The target is the abasic site processing protein from Alcaligenaceae.

Target sequence: MCGRIAQKSAPEDYVEILWPNARLIFDDVAGPRYNIPPGTRPLTMHRLVDQAEALARLPWGYKPHGSRFFMVNAKLETIERHGWPWKLMIGVGRILVPADGWYEWRALDSGPKPAKQSYYIHGDAPLLFAGLSAWRRGAELDEAHGFAIVTNDALGGMVDVHDRRPVALPPELAREWVDPATPVARAKEILRAGLPETAFSWYPVRQEVGSSKYQLPDAVDPL

Starting binder sequence: MSREELIEEIMEEFKNNPKKYSNTFLYEDEKGEYVRLTAEVLYKALQKMDKEELKEVLKMFRRV

The two are predicted to dock like this:
Amino acid sequence: MCGRIAQKSAPEDYVEILWPNARLIFDDVAGPRYNIPPGTRPLTMHRLVDQAEALARLPWGYKPHGSRFFMVNAKLETIERHGWPWKLMIGVGRILVPADGWYEWRALDSGPKPAKQSYYIHGDAPLLFAGLSAWRRGAELDEAHGFAIVTNDALGGMVDVHDRRPVALPPELAREWVDPATPVARAKEILRAGLPETAFSWYPVRQEVGSSKYQLPDAVDPL
Amino acid sequence: MSREELIEEIMEEFKNNPKKYSNTFLYEDEKGEYVRLTAEVLYKALQKMDKEELKEVLKMFRRV
């Protein structure tokens, strides 16, 4: 499960990566940045309401019928078979979640309450995670239209940290992913063409990042 | 189905494939904290639900 991300760069840095010709100003920087949990409103990049390139803080986690059960990741395998609930979102709810990196926890033993090592995982530049929002045509964006980050099986050496990973898109595919004109069949293909595990690096970080209340900048510092 | 039968059915769905549900869902507890969905967390949550809420959970578990 991808359930903790970092957005430590300025919004302008993410805009430069995805839409280098846009001149978007985004002043809403409230909330956690270094250790962002589900149930918060991270920064997102999208073309939802009027097809215009936009930034917004959207709720992380889809709540069917307002339940206490949060769906925070969308498994690629479920999306590919057009499974619920992602079949409702793949046509009109495609977004990007910028992230400088994310956190994963590796169990160090096989006990009922194993000790865990926290890792910070990142690329050479900020990443663009594929997301699916419950936003619907005609709705106001600031409603409780939660989103999930798309995930796939981890491969190669990354499986030593965790068996699932977010789907990160290179900028050209990311622009196509959020383009409202992109057909659903093509959107599904894009999710398999994302960055390979060789694009990521990781290192151990302090165990305090396990608490979602830990938001100091040293959350990303190597042990 | 009775309330108790619904709880048992949901717990059986979970126990047959725990990783399916624990990798799909977090649960918002009474303190507003998002916790991993374990058998203990799930059972405790279901005990607080009425019959209609339990029907919705079972439907959701079968659809994912």
């Amino acid at each position: 499960m991808c359930g903790r991300i970092a957005q430590k760069s300025a919004p302008e840095d993410y805009v430069e990566i995805l839409w280098p010709n846009a001149r978007l100003i985004f002043d809403d920087v409230a909330g956690p940045r270094y250790n962002i949990p589900p149930g918060t409103r991270p920064l997102t990049m999208h073309r939802l309401v009027d097809q215009a390139e936009a930034l917004a803080r959207l709720p992380w986690g889809y709540k069917p019928h307002g339940s206490r059960f949060f769906m925070v990741n969308a498994k690629l395998e479920t999306i590919e078979r057009h499974g619920w609930p992602w079949k409702l979102m793949i046509g009109v709810g495609r977004i990007l979640v910028p992230a400088d990196g994310w956190y994963e926890w590796r169990a160090l033993d096989s006990g009922p309450k194993p000790a865990k090592q926290s890792y910070y995982i990142h690329g050479d530049a900020p990443l663009l995670f594929a997301g699916l929002s419950a936003w619907r045509r005609g709705a106001e964006l600031d409603e409780a239209h939660g989103f999930a980050i798309v995930t796939n099986d981890a491969l190669g050496g990354m499986v030593d940290v965790h068996d699932r990973r977010p789907v990160a898109l290179p900028p050209e595919l990311a622009r196509e992913w959020v383009d409202p004109a992109t057909p659903v069949a093509r959107a599904k293909e894009i999710l398999r063409a994302g960055l390979p595990e060789t694009a990521f690096s990781w290192y151990p970080v302090r165990q305090e990042v396990g608490s979602s209340k830990y938001q100091l900048p040293d959350a990303v510092d190597p042990l | 189905m009775s309330r108790e039968e619904l709880i048992e059915e949901i717990m059986e769905e979970f126990k047959n494939n725990p990783k399916k549900y624990s990798n799909t869902f977090l649960y918002e507890d009474e303190k507003g904290e998002y916790v991993r969905l374990t058998a203990e967390v799930l059972y405790k949550a279901l005990q607080k639900m009425d019959k209609e809420e339990l029907k919705e959970v079972l439907k959701m578990f079968r659809r994912v």

Every structure here is computed, and every effect on binding is a prediction drawn from the modelled interface, not a measurement.

Could the swap Met60Glu give the binder a tighter predicted hold on the target?

Result: No, the predicted hold is looser. In the binder's third helix, Met60 lies against the target's Pro64, Phe69 and Trp84. Glutamate keeps Trp84 and hydrogen-bonds to target Ser67, but gives up the proline and phenylalanine. Elsewhere, target Arg68 gains a salt bridge to binder Glu53 and loses its hydrogen bonds to the backbone of binder Glu28. A charge probably suits this greasy patch poorly. The starting sequence remains the working design.

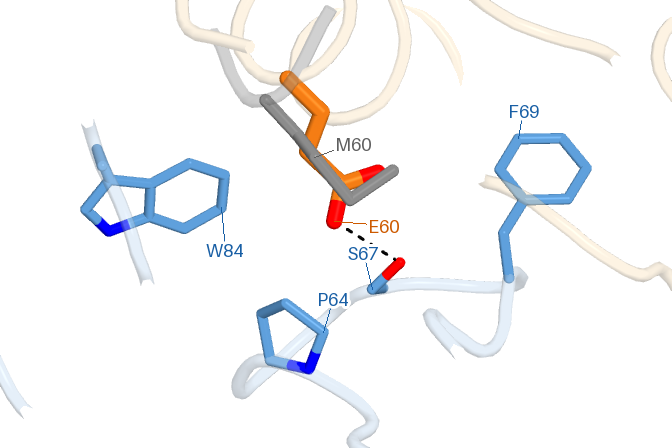
Met60Glu, with the old side chain in gray, the new one in orange, and target Pro64, Ser67, Phe69 and Trp84 in blue. Only one of the repeated predictions is pictured each time, with dashes for its possible hydrogen bonds; the discussion ignores those that don't recur across predictions.

What is the expected binding outcome of Glu33Tyr?

Result: Probably unchanged binding. Glu33, on the binder's second strand, only grazes target Ser212 and Lys213, and tyrosine merely brushes that lysine. Neither side chain seems engaged enough to matter, and the swap is not kept.

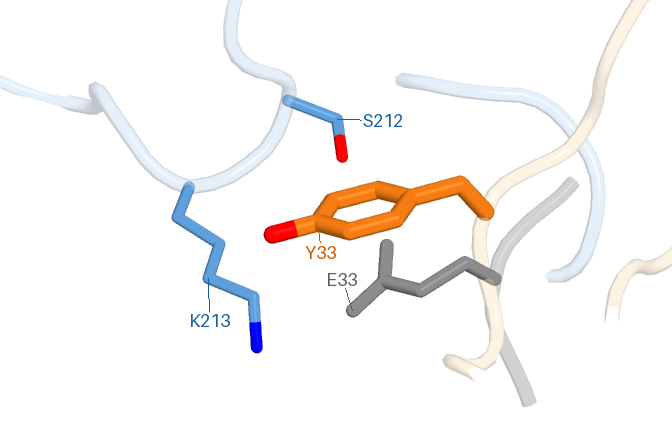
Glu33Tyr beside target Ser212 and Lys213.

What is your verdict on Phe61Pro: tighter, looser, or the same predicted binding?

Result: Much looser, by prediction. Phe61 in the binder's third helix rests on target Phe69, whereas the mutant cannot be placed reliably on the target at all. Proline removes the aromatic ring and lacks the backbone hydrogen that a helix needs, so it may damage both contact and fold. Phe61 stays.

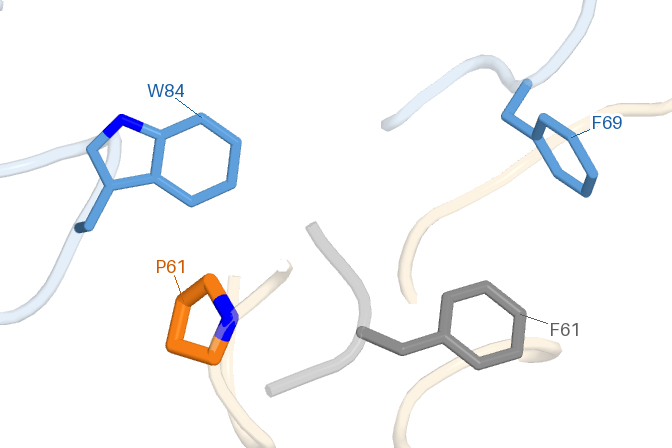
Phe61Pro, with the mutant laid onto the earlier design's pose, near target Phe69 and Trp84.

Could Leu42His tighten the modelled hold?

Result: No, the modelled hold is far looser. Leu42, in the binder's second helix, touches target Phe69, and so does histidine, so the contacts do not explain the drop. Perhaps a polar ring is costly among the nonpolar side chains gathered there. The mutant is set aside.

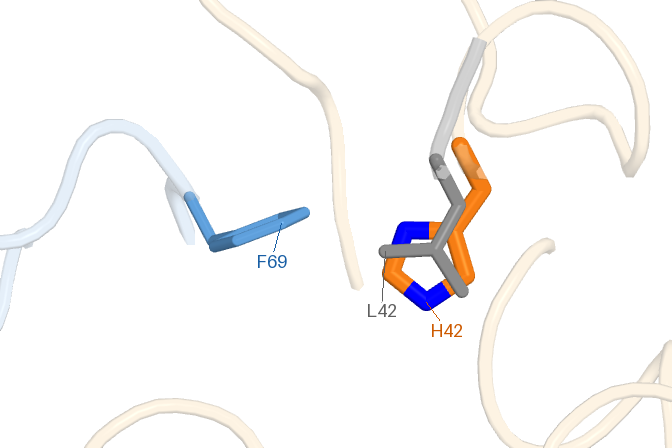
Leu42His next to target Phe69.

What should we expect of binding with Phe25His?

Result: Greatly diminished binding is predicted. From a binder loop, Phe25 presses against target Phe69 and Met71. Histidine instead meets target Met1 and Val72 and pairs its backbone with that of target Phe70, while binder Thr24 leaves target Met71. The new contacts apparently cannot replace what the more hydrophobic ring supplies, and the swap is dropped.

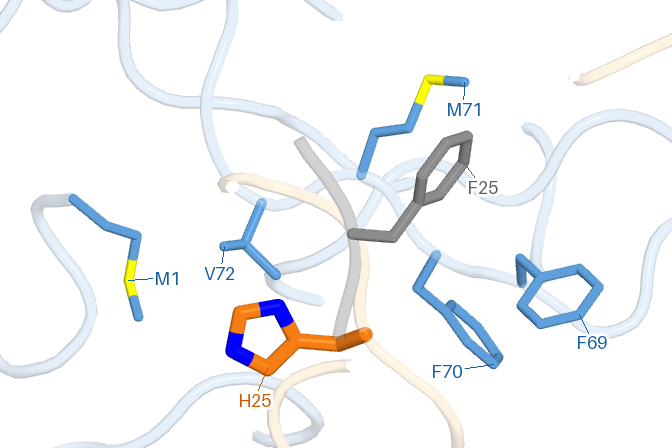
Phe25His among target Met1, Phe69, Phe70, Met71 and Val72.

Tighter, looser, or the same: what is the prediction for Arg63Met?

Result: About the same predicted binding. Arg63 in the binder's third helix leans on target Trp84, and methionine does likewise. This suggests that the contact needs no positive charge. The working design is unchanged.

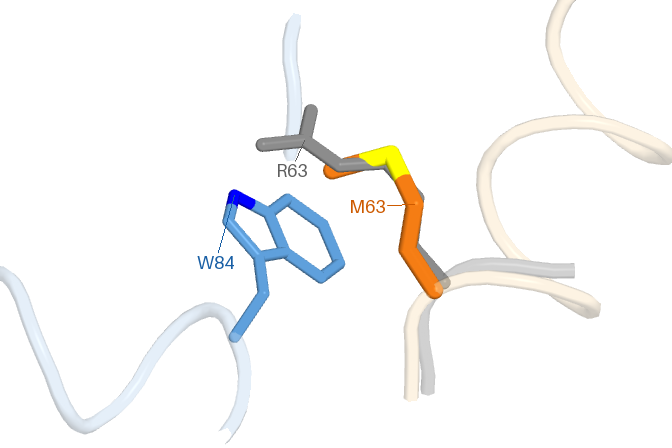
Arg63Met beside target Trp84.

Could Val57Ala give the binder a firmer computed grip?

Result: No, the computed grip stays similar. Val57, also in the third helix, sits against target Phe69, which the shorter alanine hardly reaches. Target Arg68 gains a contact with binder Met49 but loses one with binder Tyr27, along with its backbone pairing to binder Glu28. A smaller nonpolar residue seems tolerable here, but the swap is not adopted.

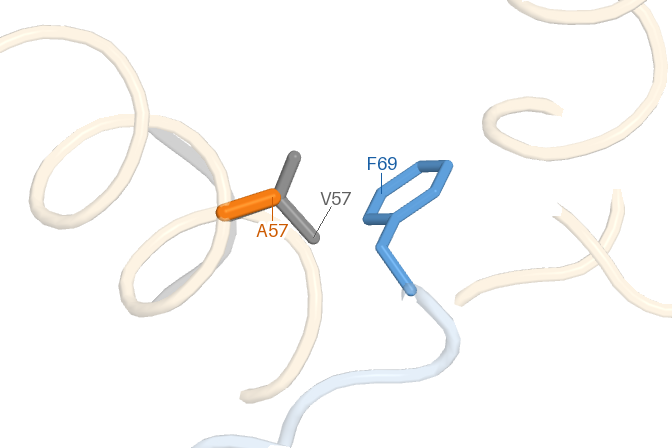
Val57Ala near target Phe69.

How is binding expected to respond to Phe25Gln?

Result: It is expected to diminish. Glutamine in this binder loop keeps target Met71 and reaches target Phe70, but loses target Phe69. Binder Thr24 moves from the target's Met71 to its Asn73 and Lys75. As with histidine, a polar replacement gives up Phe69, which may account for the loss. The working design keeps Phe25.

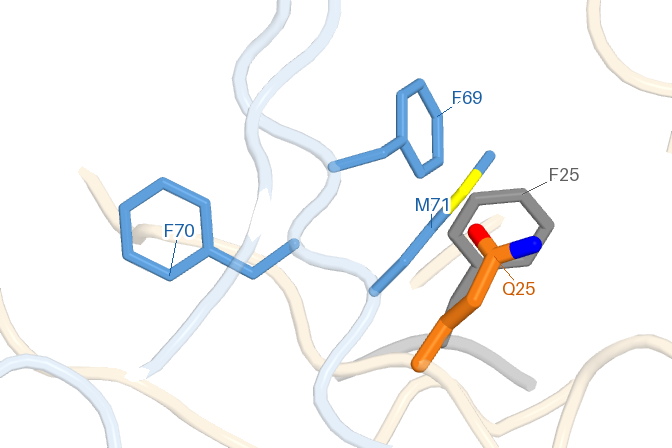
Phe25Gln with target Phe69, Phe70 and Met71.

How would you call Arg63Glu: tighter, looser, or the same in the model?

Result: Much the same in the model. The charge at this binder helix position is reversed, yet glutamate lies against target Trp84 as arginine and methionine do. The carbon stretch common to these side chains is probably all the contact requires. The swap is not carried forward.

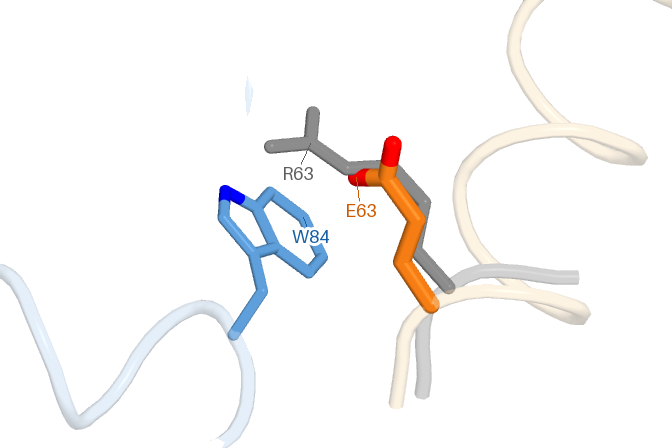
Arg63Glu beside target Trp84.

Could Glu28Asp strengthen the predicted hold?

Result: No, a looser hold is predicted. Glu28, on the binder's first strand, forms a salt bridge with target Lys63, hydrogen-bonds through its backbone to target Arg68, and touches target Phe70. Aspartate makes no lasting contact. The binder shifts, drawing its Lys19 and Ser22 to target Lys75 and pulling its Phe25 off target Phe69 and Met71. Since the charge is the same, the shorter reach is a likely cause. Glu28 stays.

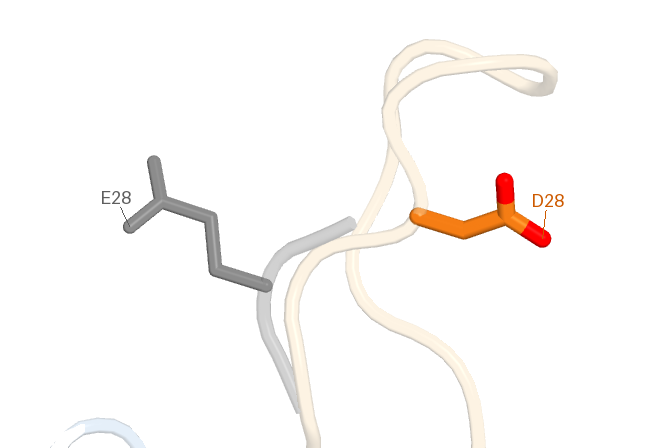
Glu28Asp, with the old binder laid onto the new pose and no target residue close enough to draw.

What binding outcome do you expect from Ser22Asp?

Result: Improved binding is predicted. Ser22, in a binder loop, only skims target Met1, whereas Asp22 makes a backbone hydrogen bond to target Lys75. Binder Lys19 and Thr24 also gain hydrogen bonds to that lysine, and binder Asn23 settles on target Met1, although Thr24 leaves target Met71. Aspartate may favor a loop shape that cups the positive lysine, even without a salt bridge. This mutant becomes the working design.

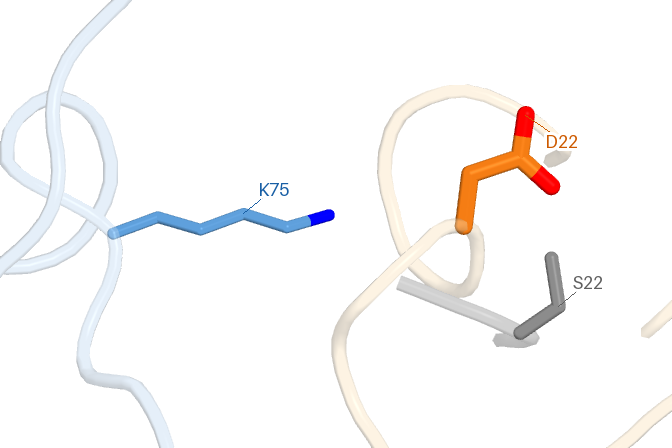
Ser22Asp next to target Lys75.

With Asp22 in place, is the computed verdict on Glu28Asp tighter, looser, or the same?

Result: Looser, as computed. The binder's strand position again loses its salt bridge to target Lys63 and its backbone bonds to target Arg68. The loop rearranges too: binder Asp22 trades its backbone bond with target Lys75 for a salt bridge, and binder Thr24 loses its hydrogen bond there. Glutamate's length appears to matter in both settings, so the swap is discarded.

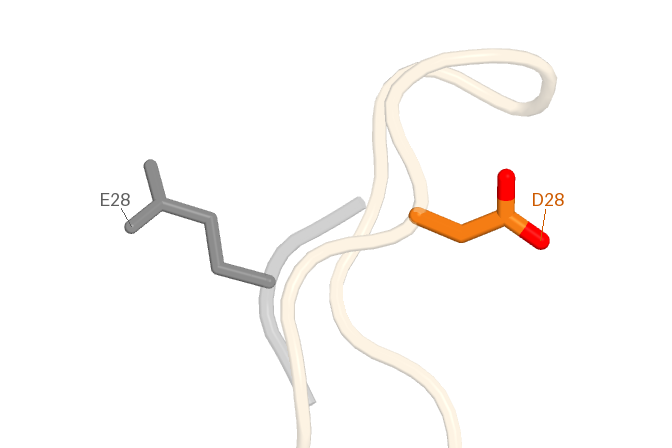
Glu28Asp in the Asp22 design, with the old binder laid onto the new pose and no target residue near enough to show.

Could Thr24Asp give a tighter hold in the model?

Result: No, the modelled hold is much looser. Thr24 in the binder loop hydrogen-bonds to target Lys75. Aspartate makes a salt bridge with that lysine and a backbone pairing with target Val72. Farther off, binder Val64 gains target Met71 and binder Phe61 loses target Phe69. The local contacts look attractive and do not explain the fall; crowding another negative charge near binder Asp22, or disturbing the packing around Phe69, might. Thr24 is retained.

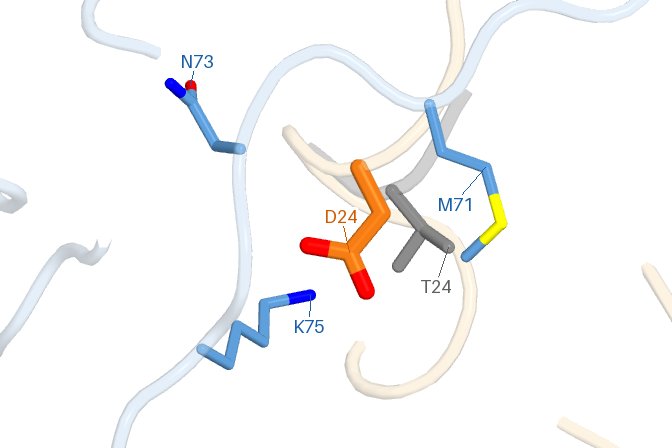
Thr24Asp with target Met71, Asn73 and Lys75.

What is Tyr21Trp expected to do to binding?

Result: Binding is expected to stay about the same. Tyr21 in the binder loop makes only glancing contact with target Lys75, and tryptophan finds no steady partner. The larger ring seems to add nothing to the interface and is not kept.

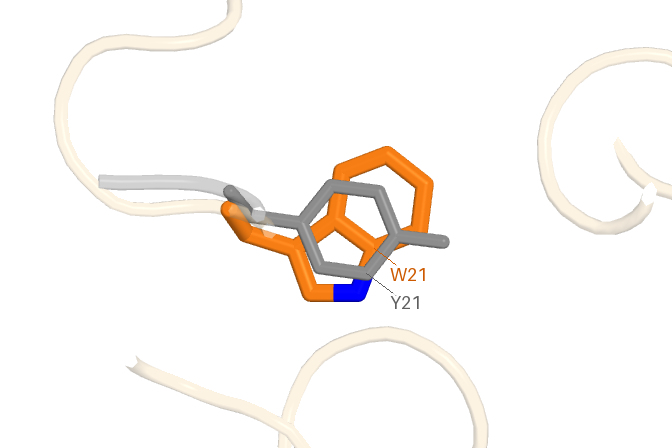
Tyr21Trp, with no target residue close enough to draw.

What is your call on Tyr34Leu: tighter, looser, or the same predicted binding?

Result: Tighter, by prediction. Tyr34, on the binder's second strand, covers target Pro38, Gly39 and Phe70. Leucine keeps Pro38 and Phe70 and lets go of Gly39. No new contact explains the gain, though a compact nonpolar side chain may fit between these rings more comfortably. Leu34 joins Asp22 in the working design.

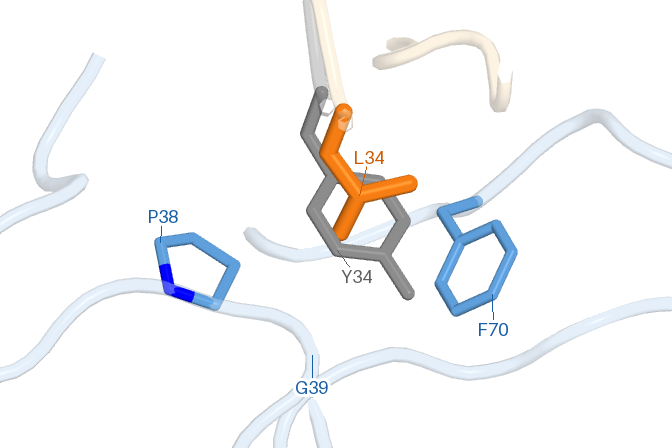
Tyr34Leu beside target Pro38, Gly39 and Phe70.

Could Lys20Ala firm up the computed hold?

Result: No, the computed hold loosens. The backbone of Lys20 in the binder loop hydrogen-bonds to target Lys75, which alanine scarcely touches. Binder Asp22 and Thr24 lose their bonds to that lysine too, and gains such as a salt bridge from binder Lys19 to target Asp163 do not compensate. A side chain can influence a backbone contact, here presumably through the loop's shape. Lys20 stays.

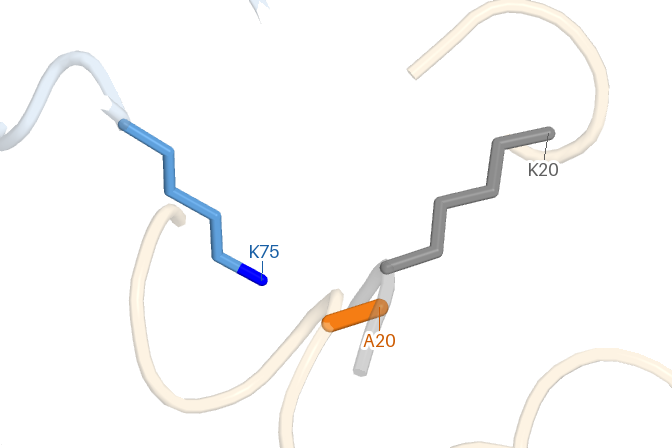
Lys20Ala near target Lys75.

What is the expected effect of Phe25Met on binding?

Result: Diminished binding is expected. Methionine in the binder loop holds on to target Met71 but loses target Phe69, and binder Thr24 exchanges its hydrogen bond to target Lys75 for a backbone pairing with target Val72. Histidine, glutamine and methionine all forfeit Phe69, so being nonpolar seems insufficient, and the phenyl ring's shape probably matters too. The swap is dropped.

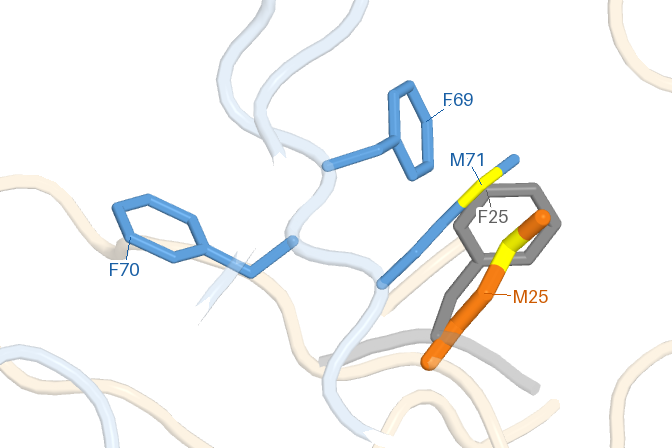
Phe25Met with target Phe69, Phe70 and Met71.

In the design carrying Ser22Asp+Tyr34Leu, is Met60Glu predicted to bind tighter, looser, or the same?

Result: Far looser, the prediction says. This binder helix position gives up target Pro64, Phe69 and now Trp84 as well, leaving a hydrogen bond to target Ser67. Binder Glu28 also loses contacts with target Arg68 and Phe70. Once again a polar bond seems a poor exchange for hydrophobic packing, and Met60 stays.

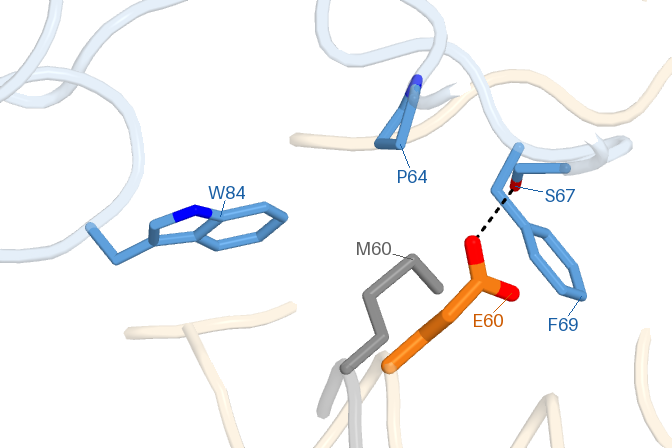
Met60Glu with target Pro64, Ser67, Phe69 and Trp84.

The best design overall is Ser22Asp+Tyr34Leu. It is predicted to bind far better than the starting binder, and its interface is modelled with confidence.

Final binder sequence: MSREELIEEIMEEFKNNPKKYDNTFLYEDEKGELVRLTAEVLYKALQKMDKEELKEVLKMFRRV

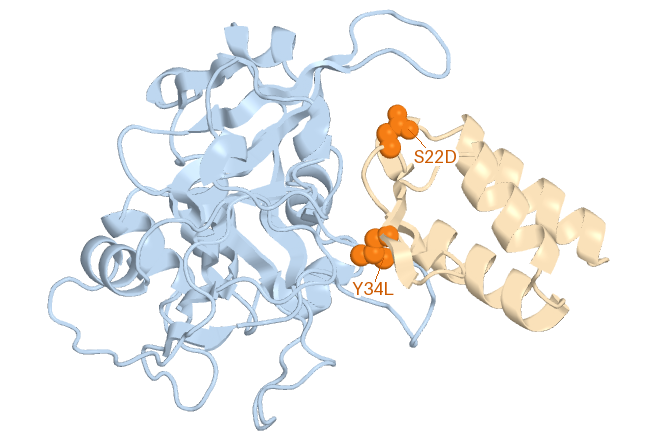
The whole final complex, with the target in pale blue, the binder in pale orange, and the changed side chains, Asp22 and Leu34, as orange spheres.

So what does this target want from a binder? The predictions favor a nonpolar pocket around target Phe69, lined by binder Phe25, Tyr27, Leu37, Leu42, Met49, Val57, Met60 and Phe61. Among the residues tried, they prefer phenylalanine at binder positions 25 and 61, leucine at 42 and methionine at 60. Beside the pocket, binder Leu26 and Glu28 pair their backbones with target Phe70 and Arg68, and position 28 appears to need glutamate's length to reach target Lys63. The predictions also favor leucine at binder position 34, against target Pro38 and Phe70, and a binder loop with Lys20, Asp22 and Thr24 that gathers hydrogen bonds around target Lys75.

Binder positions 21, 33, 57 and 63 tolerate the swaps tried without gaining from them. The predictions argue against polar or charged replacements in the pocket, proline at binder position 61, a shorter acid at 28, alanine at 20, and aspartate at 24 alongside Asp22, even when such a swap brings a new hydrogen bond or salt bridge.